# An antibody Fv against a charged loop of a GNAT family acetyltransferase

An isoleucine stands out at this site on the target, a GNAT family acetyltransferase: it is a hydrophobic loop residue that directly follows a run of glutamates and a lysine. A helical stretch bearing both charges and a second, histidine-containing loop lie nearby.

Target sequence: MIRKVSIKDAKYLRDITAEELGYDVTLEFMERQIKKLVVDEEKHFIIVYEKEEIGIPIGYVHAELYESIYSEPMFNVLGLAVTKHCQTSGVGRALMEALEEEAKRRNLIGIRLNSSEKRMNAHQFYEHIGYISDKKQKRFLKVF

Starting Fv, heavy-chain and light-chain variable domains: VH: QITLKESGPTLVKPTQTLTLTCTVSGFSLTDFGVHWIRQPPGKALEWLGVILKNGKTHYNAAFMSRLTITKDNSKNQVVLTMNNMDPVDTATYYCARLSSVEDYGSYWGQGTLVTVSS VL: DIQMTQSPSSLSASVGDRVTITCKASQDVYIWLAWYQQKPGKAPKLLIYDATSRATGVPDRFSGSGYGTDFTFTISSLQPEDIATYFCQQLDITPKTFGQGTKLEIK

Structure prediction before any mutation:
């Protein structure tokens, strides 16, 4: 069952994010970020897949509104993760379908994302559900 | 305070239909599912089924052909119906709200013993 | 169906002893496992959820560990009020099956 994120999901989302995406943050950091980001529903769209019988999230997708001076608005996927135990049960597809329905409801022109070259299984997943890999990019970072 | 209470007959004859009512208080059936579990005397717990907050049901396949779970959200009631009772169905029947993200507790009714005999 | 196998079926121990009960699932249930205490004539009481997390109000002497198929429940220092039957339950897939139980007695 898919629903909007709740701050009470933070423990499970922290664990899923660390295990599947490799971003190991504290529970307190995850709680703070969820609380902050859900206030801005125009900018951030975060949904979870809830395990029906026990109400615990087993996967999530986080998208942001993406727009530039030369493009129509679309969603940019910041994270998609499903607990490994449930990755063969269609949870990732269901989350992306729900994101696509929200994008259509908002009249967005599409959904975009970047995925690390090392995430080969993710590439196959996105291609299988109809996404097209059209370019490679270098990431540049400067920290202050 | 969160409570669940089973009510219904304590004696049923073989082949009859059992109907048990779980009355809940302290939470809404639109927010939480309710499970039915039974325990034959001196034996392990058996999970029977669940009615979810959205009204969808899941049943244990072993009982599916004769088991129905329904609810009335406005009356705070969940109803178990089990057809064609047999002496092997003698057990204590529980309704329960199991743990969830929003509440790390588990809440069980006190149980009701249902005896199936001639 | 996922079969849950508990060991041992019964156990006698002295006050202050460390008690360990195991539960083995016939398939991977990830962390979706609970431990219950049941006293005679009473409904089960949740002690541990998500394999390792203590329920609200449960004393620190109770703990759980495990992941996947092999789970352990521990009472670090047995108390007289801990006389009960203990059950595991998997919550991964329907039917949400229970272990057969471990009856704990005090010498």
């Amino acid at each position: 069952m898919i629903r909007k994120v709740s701050i009470k999901d933070a423990k499970y989302l922290r664990d899923i994010t660390a295990e599947e995406l490799g971003y190991d943050v504290t529970l307190e950091f995850m709680e703070r970020q969820i609380k902050k980001l859900v206030v801005d529903e125009e900018k951030h769209f975060i949904i979870v897949y809830e395990k029906e019988e026990i109400g615990i999230p087993i996967g999530y997708v986080h998208a942001e509104l993406y727009e530039s001076i030369y493009s129509e608005p679309m969603f940019n996927v910041l994270g998609l993760a499903v607990t490994k135990h449930c990755q063969t049960s269609g949870v990732g597809r269901a989350l992306m379908e729900a994101l696509e329905e929200e994008a259509k409801r908002r009249n967005l022109i599409g959904i975009r994302l970047n995925s690390s070259e090392k995430r080969m299984n993710a590439h196959q997943f996105y291609e299988h559900i109809g996404y097209i890999s059209d370019k490679k990019q270098k990431r540049f970072l400067k920290v202050f | 305070q969160i409570t669940l209470k089973e009510s219904g007959p304590t004696l049923v004859k073989p082949t009859q239909t059992l109907t048990l009512t779980c009355t809940v208080s302290g939470f809404s059936l639109t927010d939480f599912g309710v499970h039915w579990i039974r325990q034959p005397p001196g034996k392990a717990l058996e999970w029977l089924g669940v009615i979810l907050k959205n009204g969808k049901t899941h049943y244990n396949a072993a009982f599916m052909s004769r088991l129905t779970i329904t609810k009335d959200n406005s009356k705070n009631q969940v109803v178990l119906t089990m057809n064609n009772m047999d002496p092997v169905d003698t057990a204590t029947y529980y309704c329960a709200r199991l743990s969830s993200v929003e509440d790390y507790g588990s809440y069980w009714g006190q149980g009701t013993l249902v005896t199936v005999s001639s | 169906d996922i079969q849950m196998t508990q060991s041992p079926s019964s156990l006698s121990a002295s006050v202050g002893d460390r008690v360990t009960i195991t539960c083995k699932a016939s398939q991977d249930v990830y962390i979706w496992l609970a431990w219950y205490q049941q006293k005679p004539g009473k409904a089960p009481k949740l002690l541990i959820y998500d394999a390792t997390s203590r329920a609200t109000g449960v004393p620190d002497r109770f703990s759980g560990s495990g992941y996947g198929t092999d789970f352990t429940f521990t009472i670090s220092s047995l108390q007289p009020e801990d006389i009960a039957t203990y059950f595991c339950q998997q919550l991964d897939i329907t039917p949400k099956t229970f272990g057969q139980g471990t009856k704990l007695e005090i010498k």

Numbering is sequential along each chain, and residues without a chain label are the target's. Every structure and outcome here comes from computational prediction, with no assay behind it.

At the start, heavy-chain CDR-H2 faces M1 and the acidic E50, E52 and E53, while heavy-chain CDR-H3 reaches the helical K8 and Y12. Light-chain loops cover H85 and the isoleucine, I54. Each variant is compared with its parent, the best design so far.

## Light-chain I31R

Light-chain I31R, in CDR-L1, is expected to enhance affinity. The isoleucine has no lasting contact with the target, whereas arginine lies against Y12 and forms a salt bridge with D15. These gains appear to outweigh the nearby positive charge of K11 and the loss of a hydrogen bond from light-chain Y30 to T83. This variant becomes the parent.

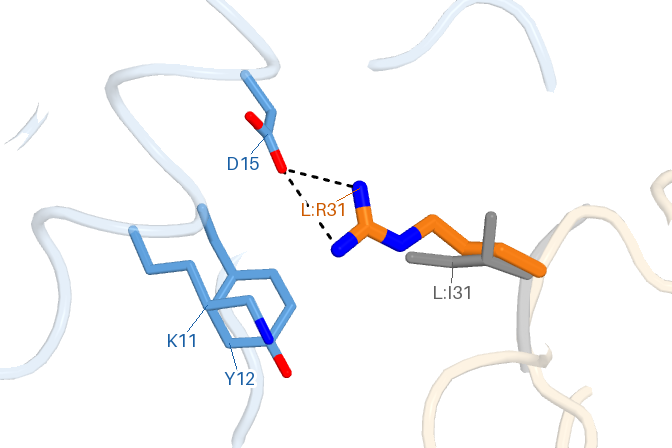
Light-chain I31R, with the old side chain gray, the new one orange, and target residues K11, Y12 and D15 blue. Dashes in these pictures mark polar contacts in a single prediction; the text goes by what most predictions agree on, which may be fewer bonds.

## Light-chain D28Y

The CDR-L1 swap light-chain D28Y is expected to hurt badly. Aspartate rests against H85, but with tyrosine the model cannot place the antibody reliably. The ring may be too bulky, or the negative charge may matter, though there are no new contacts to judge from. The parent stays.

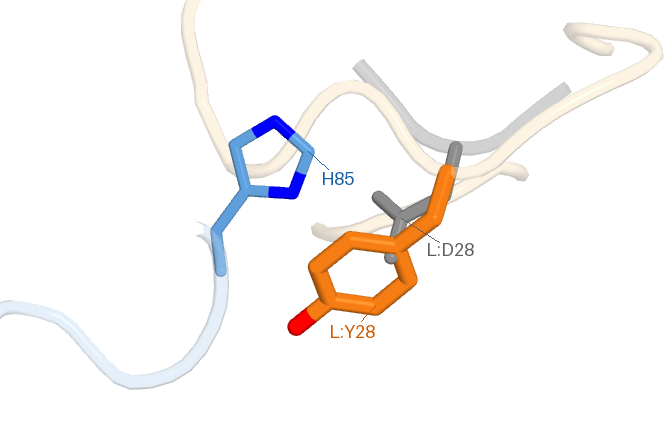
Light-chain D28Y beside target H85.

## Heavy-chain K53E

A large loss of affinity is expected from heavy-chain K53E, in CDR-H2. Lysine lies against M1 and pairs with E50, despite the like charge of R3 nearby. The glutamate variant has no dependable modelled arrangement, plausibly because attraction to E50 becomes repulsion. Lysine is retained.

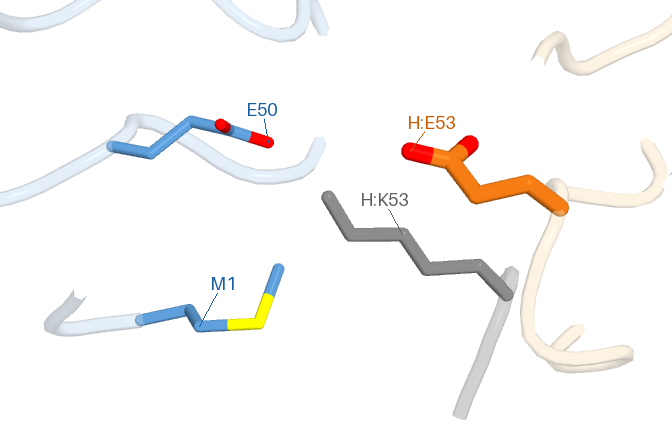
Heavy-chain K53E with target M1 and E50.

## Light-chain D28I

Light-chain D28I is expected to reduce affinity sharply. The parent's contact with H85 gives way to an uncertain complex, and the swap is dropped. Since isoleucine is smaller than tyrosine, the loss of aspartate's charge or polarity seems a better shared explanation than ring size.

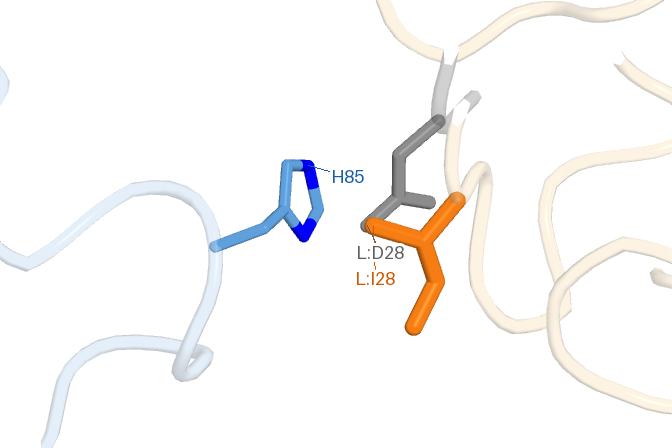
Light-chain D28I next to target H85.

## Light-chain K96F

In CDR-L3, light-chain K96F is expected to help. Lysine forms a salt bridge with E53 but also sits near the positive K51. Phenylalanine keeps touching E53 and extends to I54, so relief of repulsion and nonpolar packing may repay the lost ion pair.

Elsewhere, light-chain R31 leaves Y12 and gains a salt bridge with E19, light-chain D92 loses its salt bridge with K51, and heavy-chain H58 comes away from E53. The swap joins light-chain I31R in the new parent.

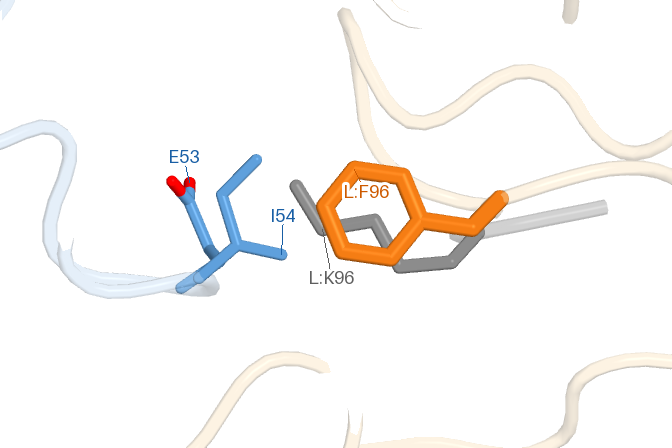
Light-chain K96F with target E53 and I54.

## Heavy-chain E102Y and light-chain F96I

Together, heavy-chain E102Y and light-chain F96I are expected to reduce affinity. In CDR-H3, tyrosine still touches K8 but cannot reproduce glutamate's salt bridge to it. The light-chain isoleucine loses phenylalanine's hold on E53 and I54. Heavy-chain H35 also loses its hydrogen bond to the E53 backbone, while light-chain Y30 regains its bond to T83. Either swap could be responsible, and neither is kept.

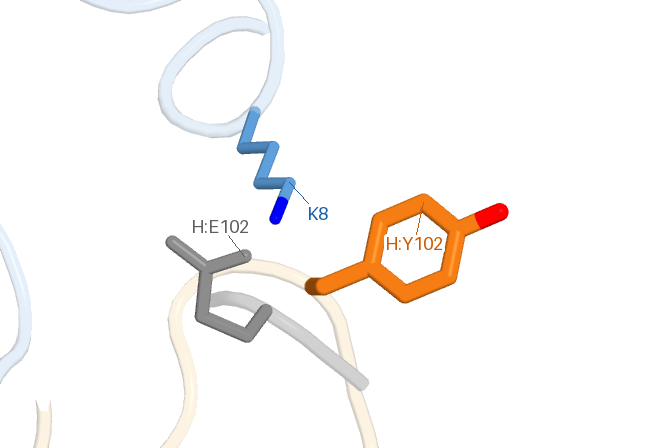
Heavy-chain E102Y beside target K8.

## Heavy-chain K53S and light-chain D28T

Pairing heavy-chain K53S with light-chain D28T is expected to hurt severely. The swaps remove the lysine that meets M1 and E50 and the aspartate that meets H85, and no trustworthy complex emerges. Small hydroxyl side chains seem unable to replace both charged ones, although their separate effects are unknown. The parent is unchanged.

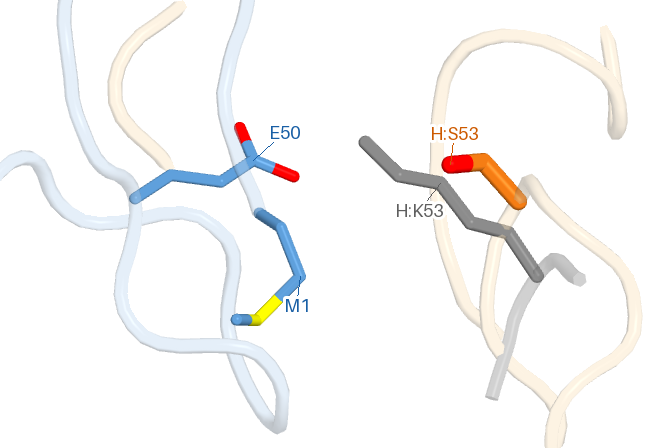
Heavy-chain K53S with target M1 and E50.

## Light-chain Y30N

Lower affinity is expected with light-chain Y30N, in CDR-L1. Tyrosine lies across T83 and H85 and hydrogen-bonds to E19. Asparagine keeps the loop contacts and bonds to H85, but no longer reaches E19. Light-chain D92 regains its K51 salt bridge and light-chain T94 meets E53, apparently without making up for the ring's reach and surface. Tyrosine stays.

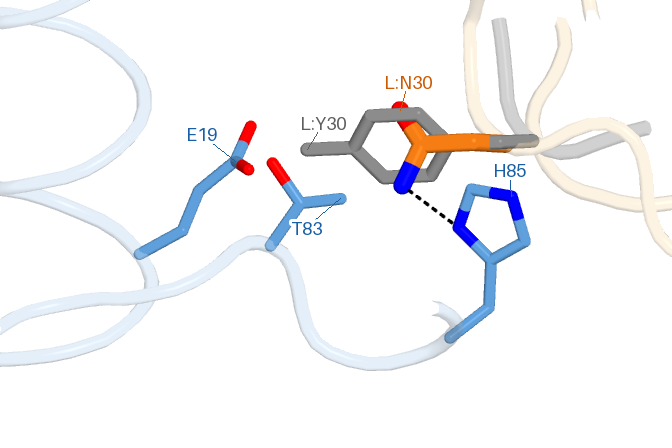
Light-chain Y30N among target E19, T83 and H85.

## Heavy-chain S100Q

Heavy-chain S100Q, in CDR-H3, is expected to hurt. Serine only grazes I54, while glutamine settles against it, with backbone hydrogen bonds to I54 and Y12. Light-chain Y30 also bonds to T83 again.

The cost seems to fall on other heavy-chain residues: H58 loses its hydrogen bond to target E52, E102 its salt bridge with target K8, and Y104 its contact with target K11. Heavy-chain K53 also approaches the positive R3. A local gain can unsettle the wider interface, and this swap is not kept.

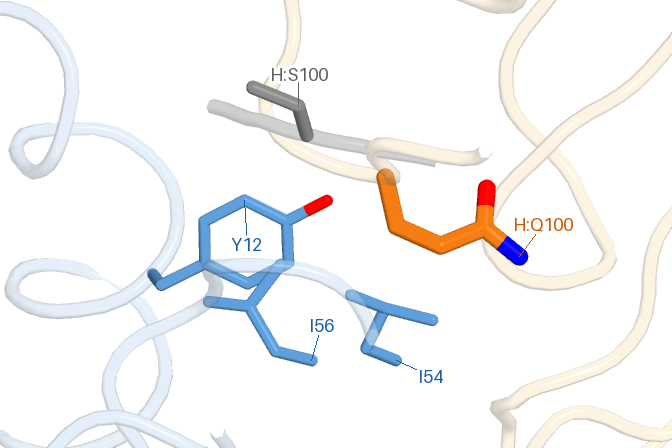
Heavy-chain S100Q with target Y12, I54 and I56.

## Heavy-chain L52Y and K53N

Heavy-chain L52Y and K53N are jointly expected to reduce affinity greatly. In the parent, leucine touches E52, and lysine engages M1 and E50. The variant's position on the target is unresolved. Losing the salt bridge is a plausible cause, but crowding by tyrosine could contribute. Both swaps are discarded.

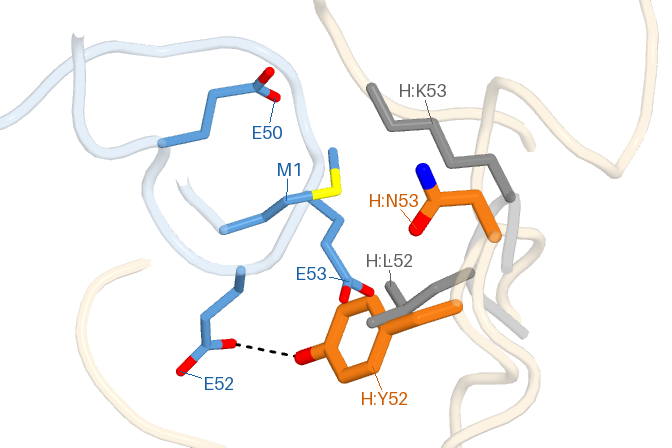
Heavy-chain L52Y and K53N with target M1, E50, E52 and E53.

## Heavy-chain K53H

The swap heavy-chain K53H is expected to reduce affinity. Histidine merely brushes E50, giving up lysine's salt bridge and its contact with M1. Light-chain D92 pairs with K51 and light-chain T94 touches E53, yet the parent remains ahead. Histidine is shorter and mostly neutral, which suggests that this position needs both reach and positive charge.

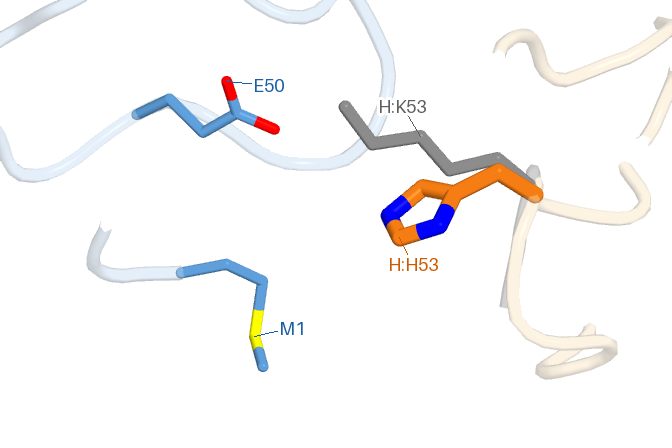
Heavy-chain K53H near target M1 and E50.

## Light-chain D28L

Light-chain D28L is expected to do considerable harm. In place of aspartate's fit against H85, leucine yields no reliable arrangement, so the parent stands. Every replacement tried here removes a carboxylate, which may favor H85 or shape CDR-L1. The modest contact alone does not explain such sensitivity.

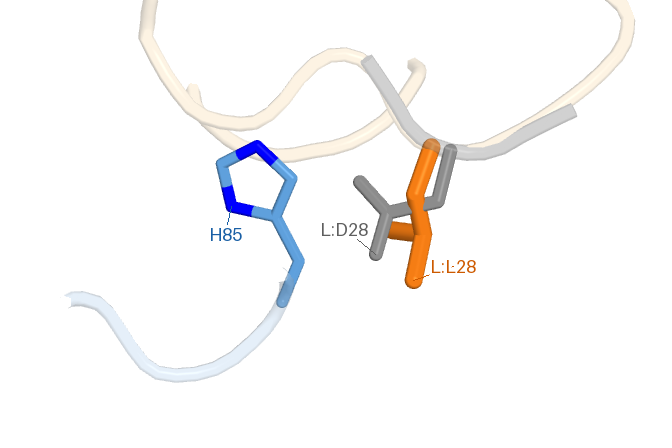
Light-chain D28L beside target H85.

## Heavy-chain G33A and S99L

Heavy-chain G33A and S99L are together expected to enhance affinity. In CDR-H1, alanine lightly touches E53, where glycine has no persistent contact. In CDR-H3, serine's glancing contact with I54 gives way to leucine packed against I56, with a main-chain hydrogen bond to G55.

Heavy-chain V101 also bonds to the G55 backbone, heavy-chain H35 packs against E53, and heavy-chain L52 reaches M1, although light-chain F96 leaves I54. A closer fit to the target loop probably explains the gain, but neither swap can be credited alone. Both pass into the parent.

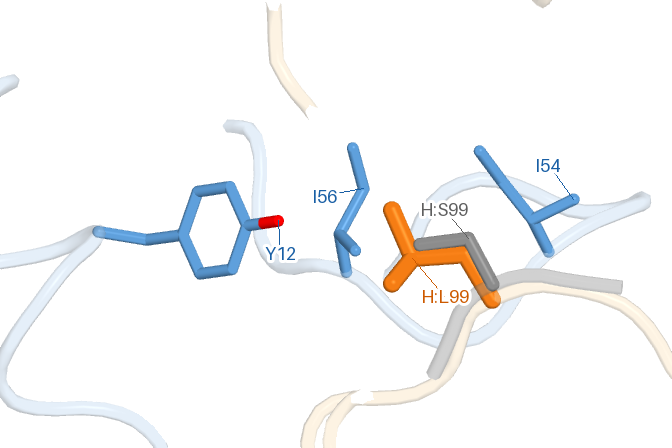
Heavy-chain S99L with target Y12, I54 and I56.

## Heavy-chain L52W

In CDR-H2, heavy-chain L52W is expected to hurt. Tryptophan touches M1, E52 and E53 just as leucine does, but its surroundings change. Heavy-chain H58 shifts its hydrogen bond from E52 to E53, and both it and heavy-chain V50 pack against E53. Backbone hydrogen bonds from heavy-chain L99 to G55 and heavy-chain E102 to K8 disappear. The larger ring may disturb the seating of CDR-H3, and leucine is retained.

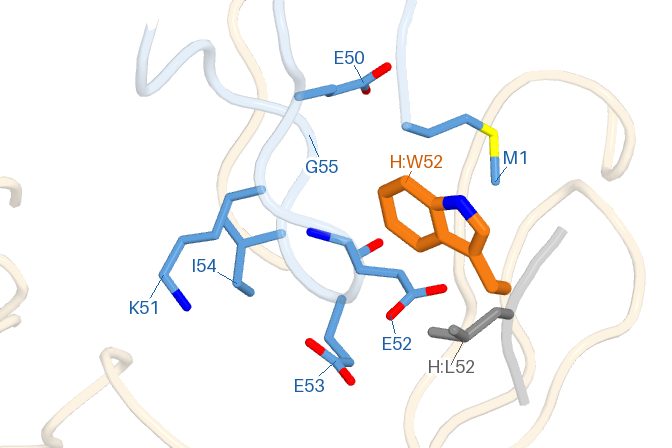
Heavy-chain L52W with target M1 and the stretch from E50 to G55.

## What this target wants

The best design carries light-chain I31R and K96F with heavy-chain G33A and S99L. Its complex is modelled with confidence, and it is predicted to bind much better than the start.

Final sequence: VH: QITLKESGPTLVKPTQTLTLTCTVSGFSLTDFAVHWIRQPPGKALEWLGVILKNGKTHYNAAFMSRLTITKDNSKNQVVLTMNNMDPVDTATYYCARLLSVEDYGSYWGQGTLVTVSS VL: DIQMTQSPSSLSASVGDRVTITCKASQDVYRWLAWYQQKPGKAPKLLIYDATSRATGVPDRFSGSGYGTDFTFTISSLQPEDIATYFCQQLDITPFTFGQGTKLEIK

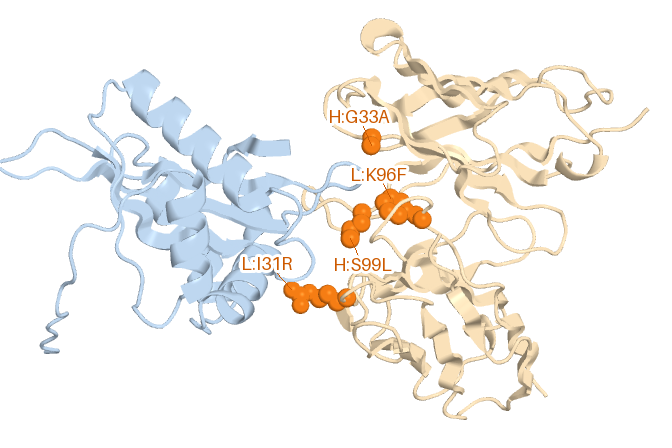
The whole final complex, with the target pale blue, the binder pale orange, and side chains that differ from the start as orange spheres.

The predictions favor long, positive side chains where they can pair with the target's acids: heavy-chain K53 at E50, and light-chain R31 at D15 and E19. Around H85 they favor the small, acidic light-chain D28 and the aromatic light-chain Y30, whose hydroxyl reaches E19.

Along the loop from E53 to I56, they favor nonpolar packing and backbone hydrogen bonds, supplied by light-chain F96 and by heavy-chain A33 and L99 as a pair. Light-chain W32 and heavy-chain V101 also pack broadly in the model, though neither is varied. Heavy-chain E102 complements K8, but its contribution is not isolated.

The predictions argue against neutral or acidic residues at heavy-chain 53, hydrophobic ones at light-chain 28, a short amide at light-chain 30, and lysine at light-chain 96 near target K51. They also disfavor extra bulk at heavy-chain 52 or 100, where new contacts come at the expense of existing polar ones.